# Shaping a minibinder against an Hsp90 activator homologue domain

The surface covered by the binder combined strands bearing aromatic and aliphatic side chains, loops carrying several acidic residues, and one face of a helix with exposed glutamates. It belonged to an Activator of Hsp90 ATPase homologue 1/2-like C-terminal domain-containing protein from Actinomycetes. The binder was a 77-residue miniprotein with three helices. All structures and binding effects described here were predicted by computation, not measured.

Target sequence: MTDTATRSINHAQFTIEREVPVAPAVAFQAFADPAIKSKWFGGEEGWELTEASADFRVGGIEINEGIFQETVTSRFVATYTDIVDNERLVYTYDMWLNGAHISTSVATWEFEPTSTGTKLTLVEFGAHLDGHDTGAQREEGTRELVAALGKYLESVA

Starting binder sequence: MTKEERLKELVKEVLYRIVAQGTRGAFKYTNKELEEKIREVVKENGIDMTPEEEDDVVDVILEKRKEVRAKRGLPNN

Each design was made by mutating the best design so far, initially the starting binder, and was compared with it.

## Helix 1 and the binder's loops

The mutation A26D replaced a loop alanine that only grazed the target's Trp40, Glu144 and Leu145. Predicted binding was essentially unchanged, and the mutation was not kept. Asp26 lightly touched target Glu44, and binder Tyr16 gained contact with target Met1. Neither side chain at position 26 seemed engaged enough to matter.

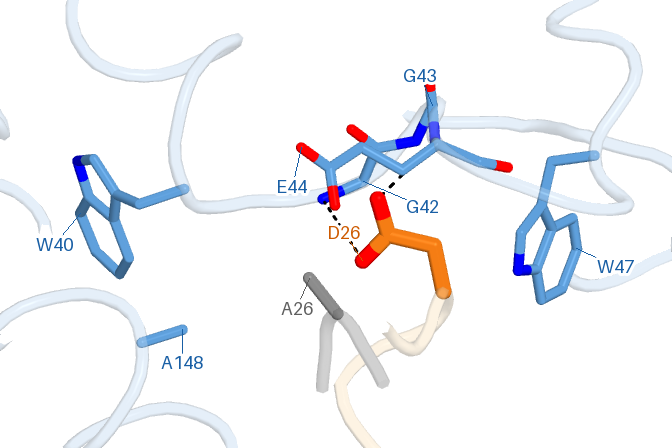
A26D is shown near target Trp40, Glu44 and Trp47, with the old side chain gray, the new one orange and target residues blue. The close-ups each come from a single predicted structure, whose polar contacts are dashed; the discussion ignores those that don't recur across predictions.

In A20L/K64R/R65K, Ala20 of helix 1 had brushed target Leu97, His132, Asp133 and Arg138. On helix 3, Lys64 had lain against target Gln69 and formed a salt bridge with Glu70, while Arg65 had just reached Gln69. The design came out level in the prediction and was set aside. The binder repositioned, with Leu20 nestled against target Leu97, Ile102, His132 and Asp133. Losing the salt bridge and helix 1's hydrogen bonds from Tyr16 to target His132 and from Arg17 to target Gly131 may have offset that packing.

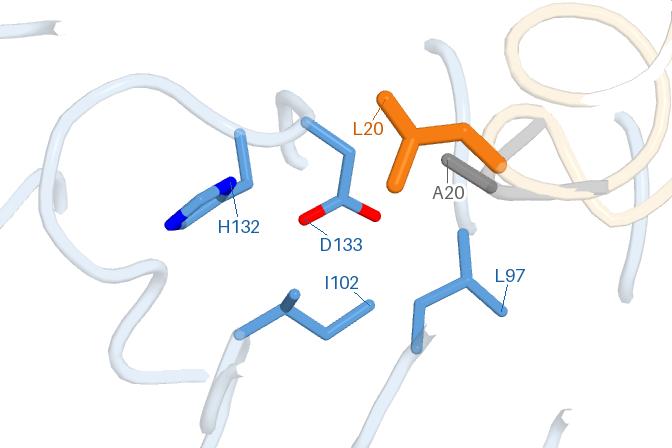
A20L is shown with target Leu97, Ile102, His132 and Asp133.

M49I altered a loop methionine that had no lasting contact with the target. It was predicted to improve binding and gave the new best design so far. Ile49 also stayed clear of the target, so contacts did not explain the gain. An effect on the binder's own fold was one possibility.

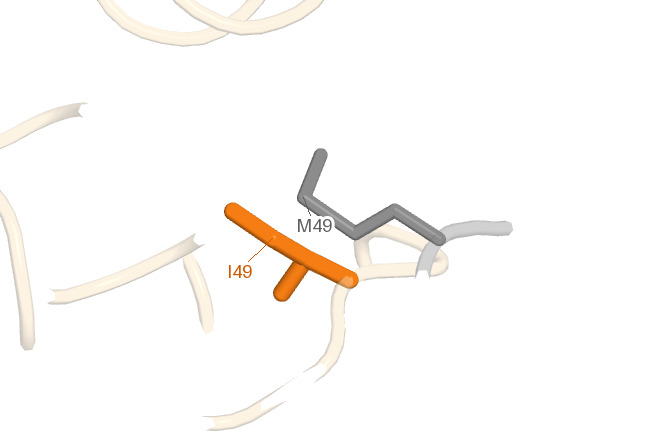
M49I is shown with no target residue near enough to be drawn.

V19W/A20E/E40H changed helices 1 and 2. Val19 had rested against target Trp47, Phe68 and Val72, the backbone of Ala20 had hydrogen-bonded to target Arg138, and Glu40 had sat near the similarly charged target Glu140. This design came out far behind in the prediction and was discarded. Trp19 kept the valine's partners and hydrogen-bonded to target Ser74, and His40 bonded to target Glu140. However, Glu20 lay beside the acidic target Asp133, and binder Tyr16 lost target Val72. Crowding by tryptophan and charge repulsion were both plausible causes.

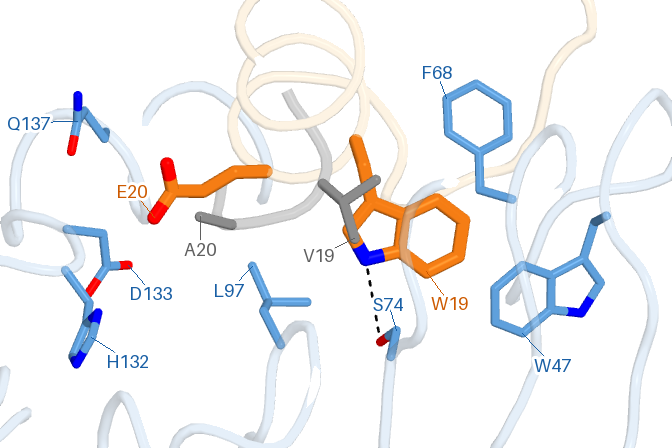
V19W/A20E is shown with target residues including Trp47, Phe68, Ser74 and Asp133.

## The loop after helix 1 and the acidic flanks

T23A shortened a loop threonine that lay against Gly141 and Glu144 on the target's helix. The prediction showed little difference, and threonine was retained. Ala23 made no persistent contact, which suggested that the threonine's packing contributed little overall.

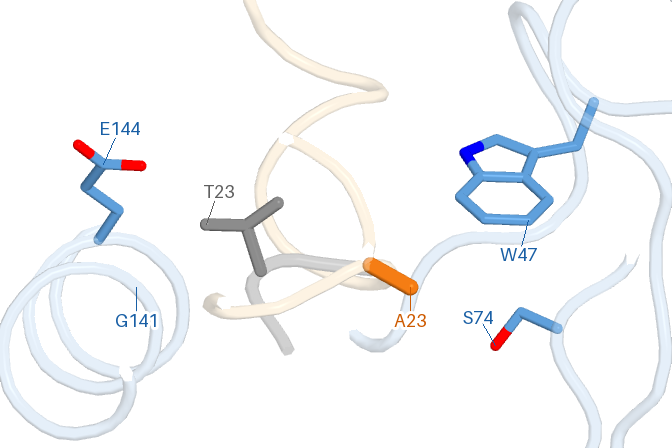
T23A is shown with target Trp47, Ser74, Gly141 and Glu144.

Before R24D/K28R/E44Q, the binder's loop residue Arg24 had touched target Phe41 and hydrogen-bonded to target Asn64 and Ser74. Nearby Lys28 had formed a salt bridge with target Glu44, while the binder's own Glu44, on helix 2, had been near target Glu140. The combination was predicted to impair binding and was dropped. Asp24 bonded to target Trp47 instead, Arg28 scarcely reached target Glu45, and Gln44 hydrogen-bonded to target Glu140. Losing the loop's original interactions probably outweighed the new bonds, although no single mutation could be blamed.

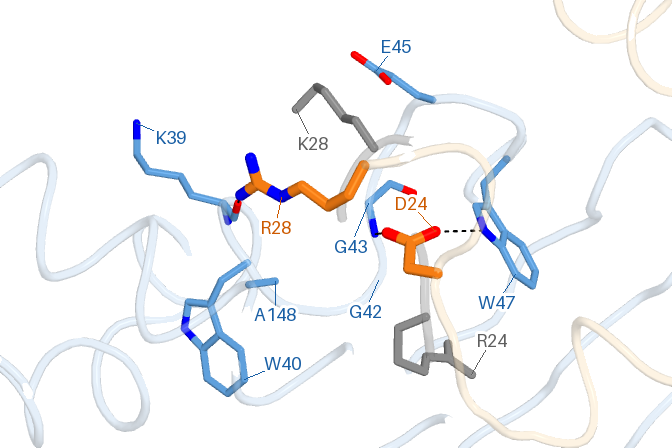
R24D/K28R is shown with target residues including Trp40, Glu45 and Trp47.

K28T changed only the loop lysine that paired with target Glu44. It came out neither ahead nor behind in the prediction, so lysine stayed. Thr28 hydrogen-bonded to target Glu45, and binder Phe27 gained contact with target Ala148. The salt bridge therefore appeared replaceable.

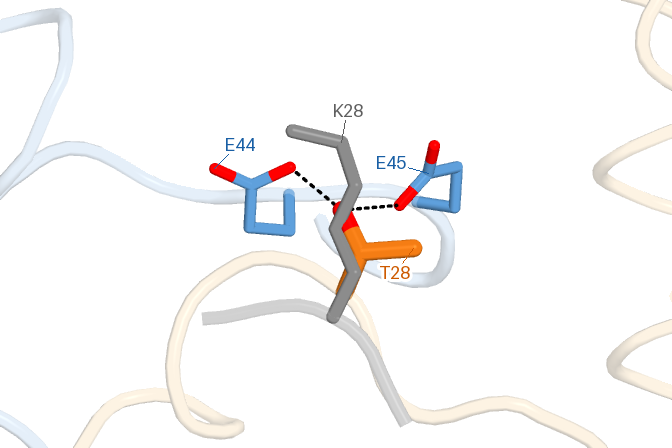
K28T is shown beside target Glu44 and Glu45.

T23G/R69K/R72S replaced the threonine next to target Gly141 and Glu144, along with two arginines on helix 3. Arg69 had formed a salt bridge with target Glu45, and Arg72 had hydrogen-bonded to the backbone of target Trp47. The design came out behind in the prediction and was not kept. Gly23 only skimmed target Trp47, Lys69 and Ser72 had no stable partners, and binder Arg24 lost its bond to target Ser74. Since alanine had been tolerated at position 23, glycine's flexibility or the missing arginine contacts were likelier causes than lost threonine packing.

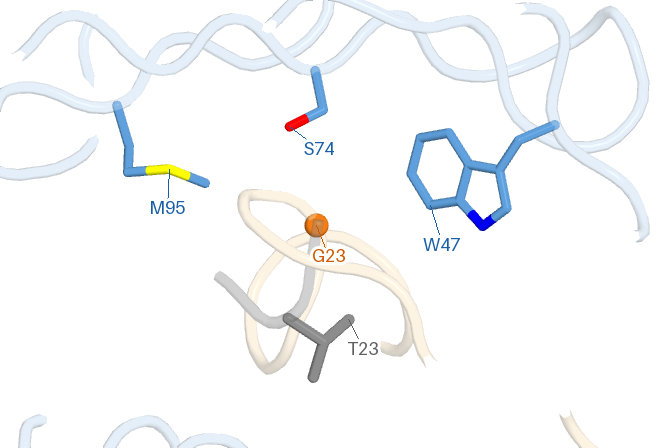
T23G is shown with target Trp47, Ser74 and Met95, the old binder overlaid on the new pose.

On helix 2, E40Y removed a negative charge near target Glu140. Predicted binding stayed about the same, and the mutation was left out. Tyr40 leaned against that glutamate, and binder Glu44 now touched target Gln137. Easing repulsion here apparently offered little, perhaps because water already screened the charges.

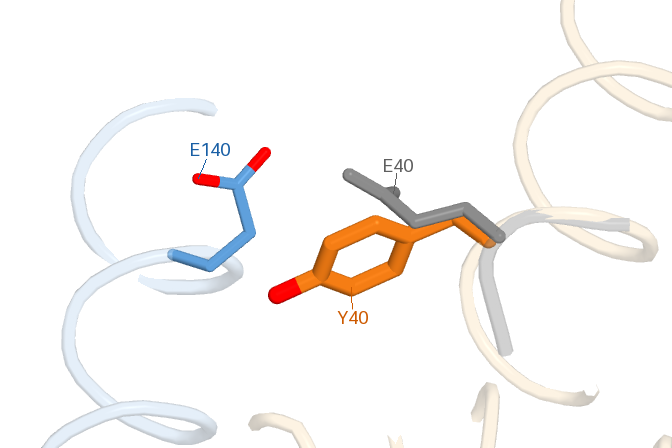
E40Y is shown beside target Glu140.

T23N placed an amide where the loop threonine had touched target Gly141 and Glu144. This design came out ahead in the prediction and became the best design so far. Asn23 retained only the Gly141 contact, and binder Arg72 lost its bond to target Trp47, so contacts did not account for the gain. Asparagine readily adopts backbone angles that threonine disfavors, which may have suited the loop without making it as flexible as glycine would.

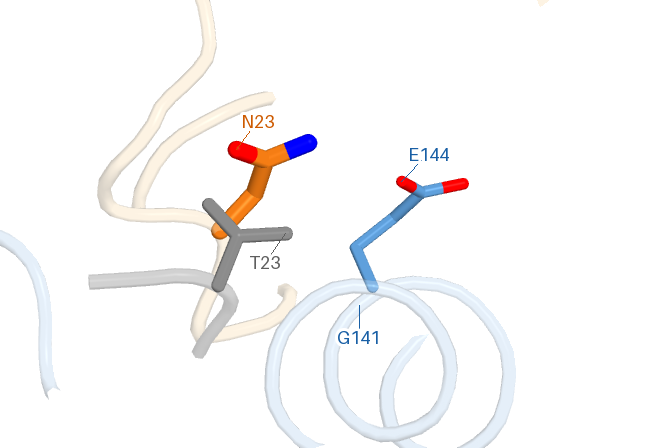
T23N is shown with target Gly141 and Glu144.

## The contacts along helix 1 and around target Phe68

Q21D/E44Y/V68N made one mutation in each helix. Gln21 had touched target Gln137, binder Glu44 had been near target Glu140, and Val68 had rested on target Gly46. Together the mutations were predicted to improve binding, and all three were carried forward. In a shifted pose, Asp21 hydrogen-bonded to target Gln137 and Asn68 to the backbone of target Gly46, while Tyr44 only grazed Gln137. These bonds and reduced repulsion may have outweighed lost bonds to target Gly131 and Arg138, but the individual effects were not separated.

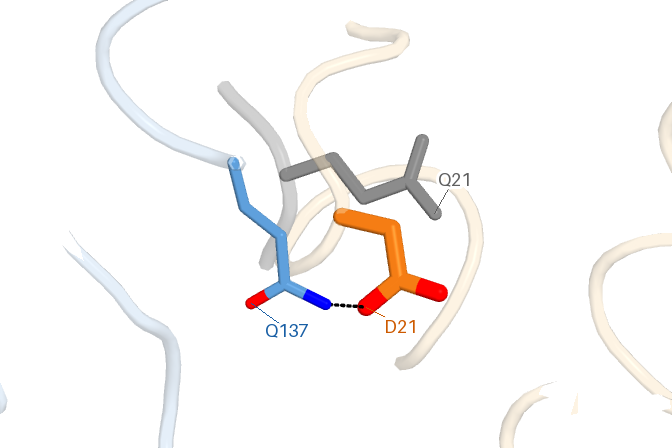
Q21D is shown beside target Gln137, the old binder overlaid on the new pose.

L15I exchanged a helix 1 leucine, seated against target Phe68 and Thr71, for its isomer. The prediction put this design far behind, and leucine was retained. Ile15 touched the same residues, leaving the loss unexplained by contacts. Isoleucine branches closer to the backbone and may have fitted the helix or the target surface less well.

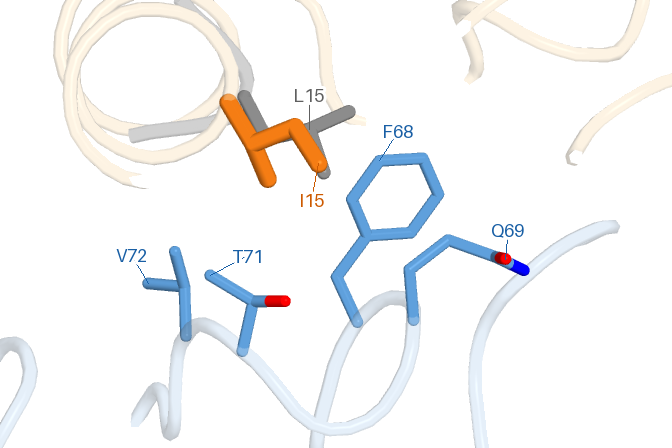
L15I is shown with target Phe68, Gln69, Thr71 and Val72.

D21Q/Y44E/N68A restored two earlier residues and put alanine on helix 3. Asp21 and Asn68 had bonded to target Gln137 and Gly46, respectively, and Tyr44 had brushed Gln137. The design came out roughly even in the prediction and was not adopted. Both bonds disappeared and binder Glu44 again neared target Glu140, but helix 1 regained contacts with target Gln69, Gly131 and Arg138. Asp21 and Tyr44 thus seemed dispensable, and the earlier gain may have owed something to removing Val68.

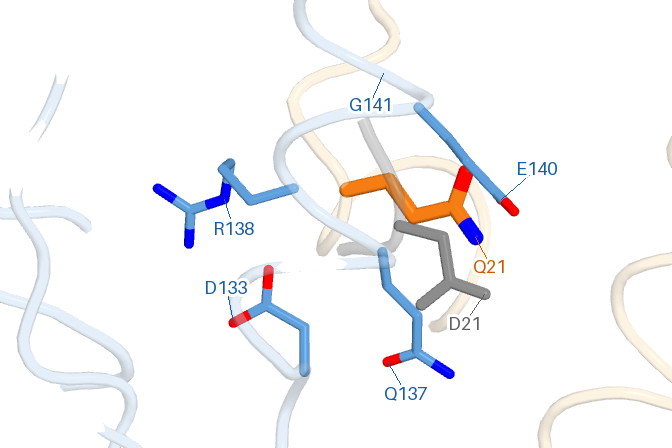
D21Q is shown with target residues including Gln137, Arg138 and Glu140, the old binder overlaid on the new pose.

R17P replaced a helix 1 arginine that hydrogen-bonded to the backbone of target His132. It was predicted to impair binding severely and was rejected. Pro17 made only glancing contact with target Gln137, and the binder moved. Despite some new contacts, its Tyr16 lost target Val72, its Asp21 lost the bond to Gln137, and its Phe27 lost target Glu45. Proline lacks the amide hydrogen that a helix uses, so it probably distorted helix 1 as well as removing the arginine's bond.

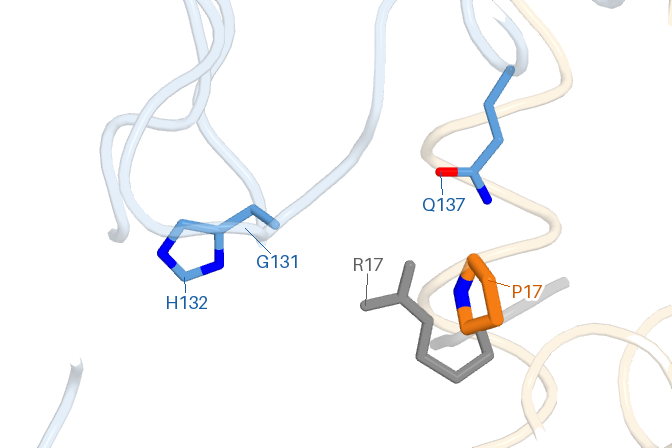
R17P is shown with target Gly131, His132 and Gln137.

In the following loop, F27N replaced a ring that lay across target Glu45, Gly46, Phe68 and Gln69. The design came out behind in the prediction, so phenylalanine stayed. Asn27 kept all those partners except Gln69 and hydrogen-bonded to Glu45, while binder Tyr16 lost target Val72. Even with new polar contacts from helix 3, a small amide apparently could not substitute for broad aromatic packing.

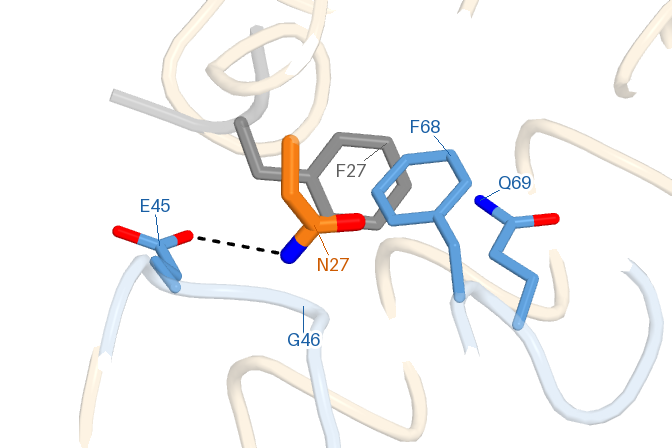
F27N is shown with target Glu45, Gly46, Phe68 and Gln69.

Before V19F/N68A/R69K, Val19 had fitted among target Trp47, Phe68, Val72 and Leu97. On helix 3, Asn68 had bonded to target Gly46, and Arg69 had paired with target Glu45. The mutations were predicted to impair binding greatly and were discarded. The binder was displaced, with Phe19 retaining only target Trp47 and Phe68, and Ala68 and Lys69 preserved neither the hydrogen bond nor the salt bridge. As with V19W, binder Tyr16 lost target Val72, suggesting that an aromatic ring was too large at position 19. Neither ring was tested alone, however, and R69K may also have contributed.

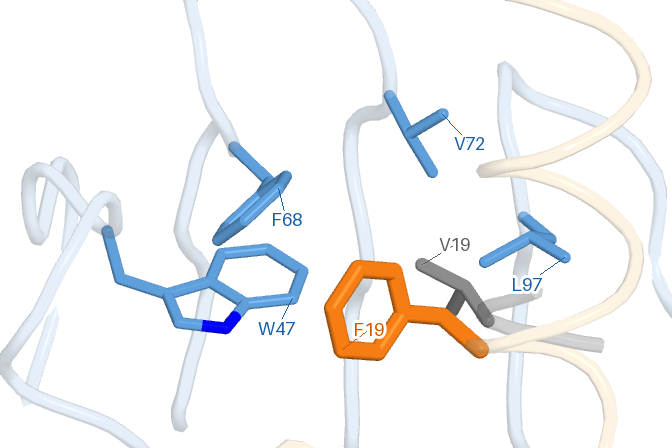
V19F is shown with target Trp47, Phe68, Val72 and Leu97.

## The interface as a whole

The best design overall carried Q21D/T23N/E44Y/M49I/V68N. It came out far ahead of the starting binder in the prediction, and its interface was modelled with confidence.

Final binder sequence: MTKEERLKELVKEVLYRIVADGNRGAFKYTNKELEEKIREVVKYNGIDITPEEEDDVVDVILEKRKENRAKRGLPNN

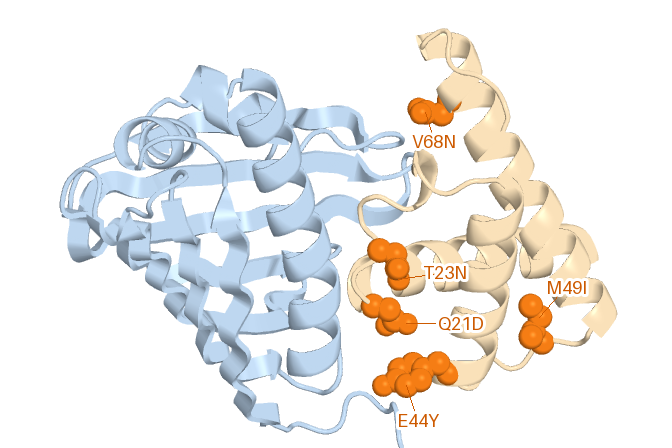
The final complex is shown with the target pale blue, the binder pale orange and side chains that differ from the start as orange spheres.

The predictions favored a closely fitted hydrophobic center, with binder Leu15, Tyr16, Val19 and Phe27 covering target Trp47, Phe68, Thr71, Val72 and Leu97. They preferred leucine to isoleucine at position 15, an aromatic ring to an amide at 27, and probably a small aliphatic side chain at 19.

Polar contacts surrounded this center in the favored design. Binder Tyr16 and Arg17 hydrogen-bonded to target His132, Arg24 to target Trp47 and Ser74, and Tyr29 to target Glu144, while binder Lys37 and Arg69 paired with target Glu140 and Glu45. Asparagine at binder position 23 and isoleucine at 49 each improved predicted binding without adding contacts, and positions 21, 26, 28, 40, 44 and 68 tolerated alternatives.

The predictions argued most clearly against proline at binder position 17, isoleucine at 15 and asparagine at 27. With less certainty, because the mutations came in groups, they also favored avoiding bulky rings at 19, acidic residues at 20 and 24, glycine at 23, and loss of the arginines at 69 and 72.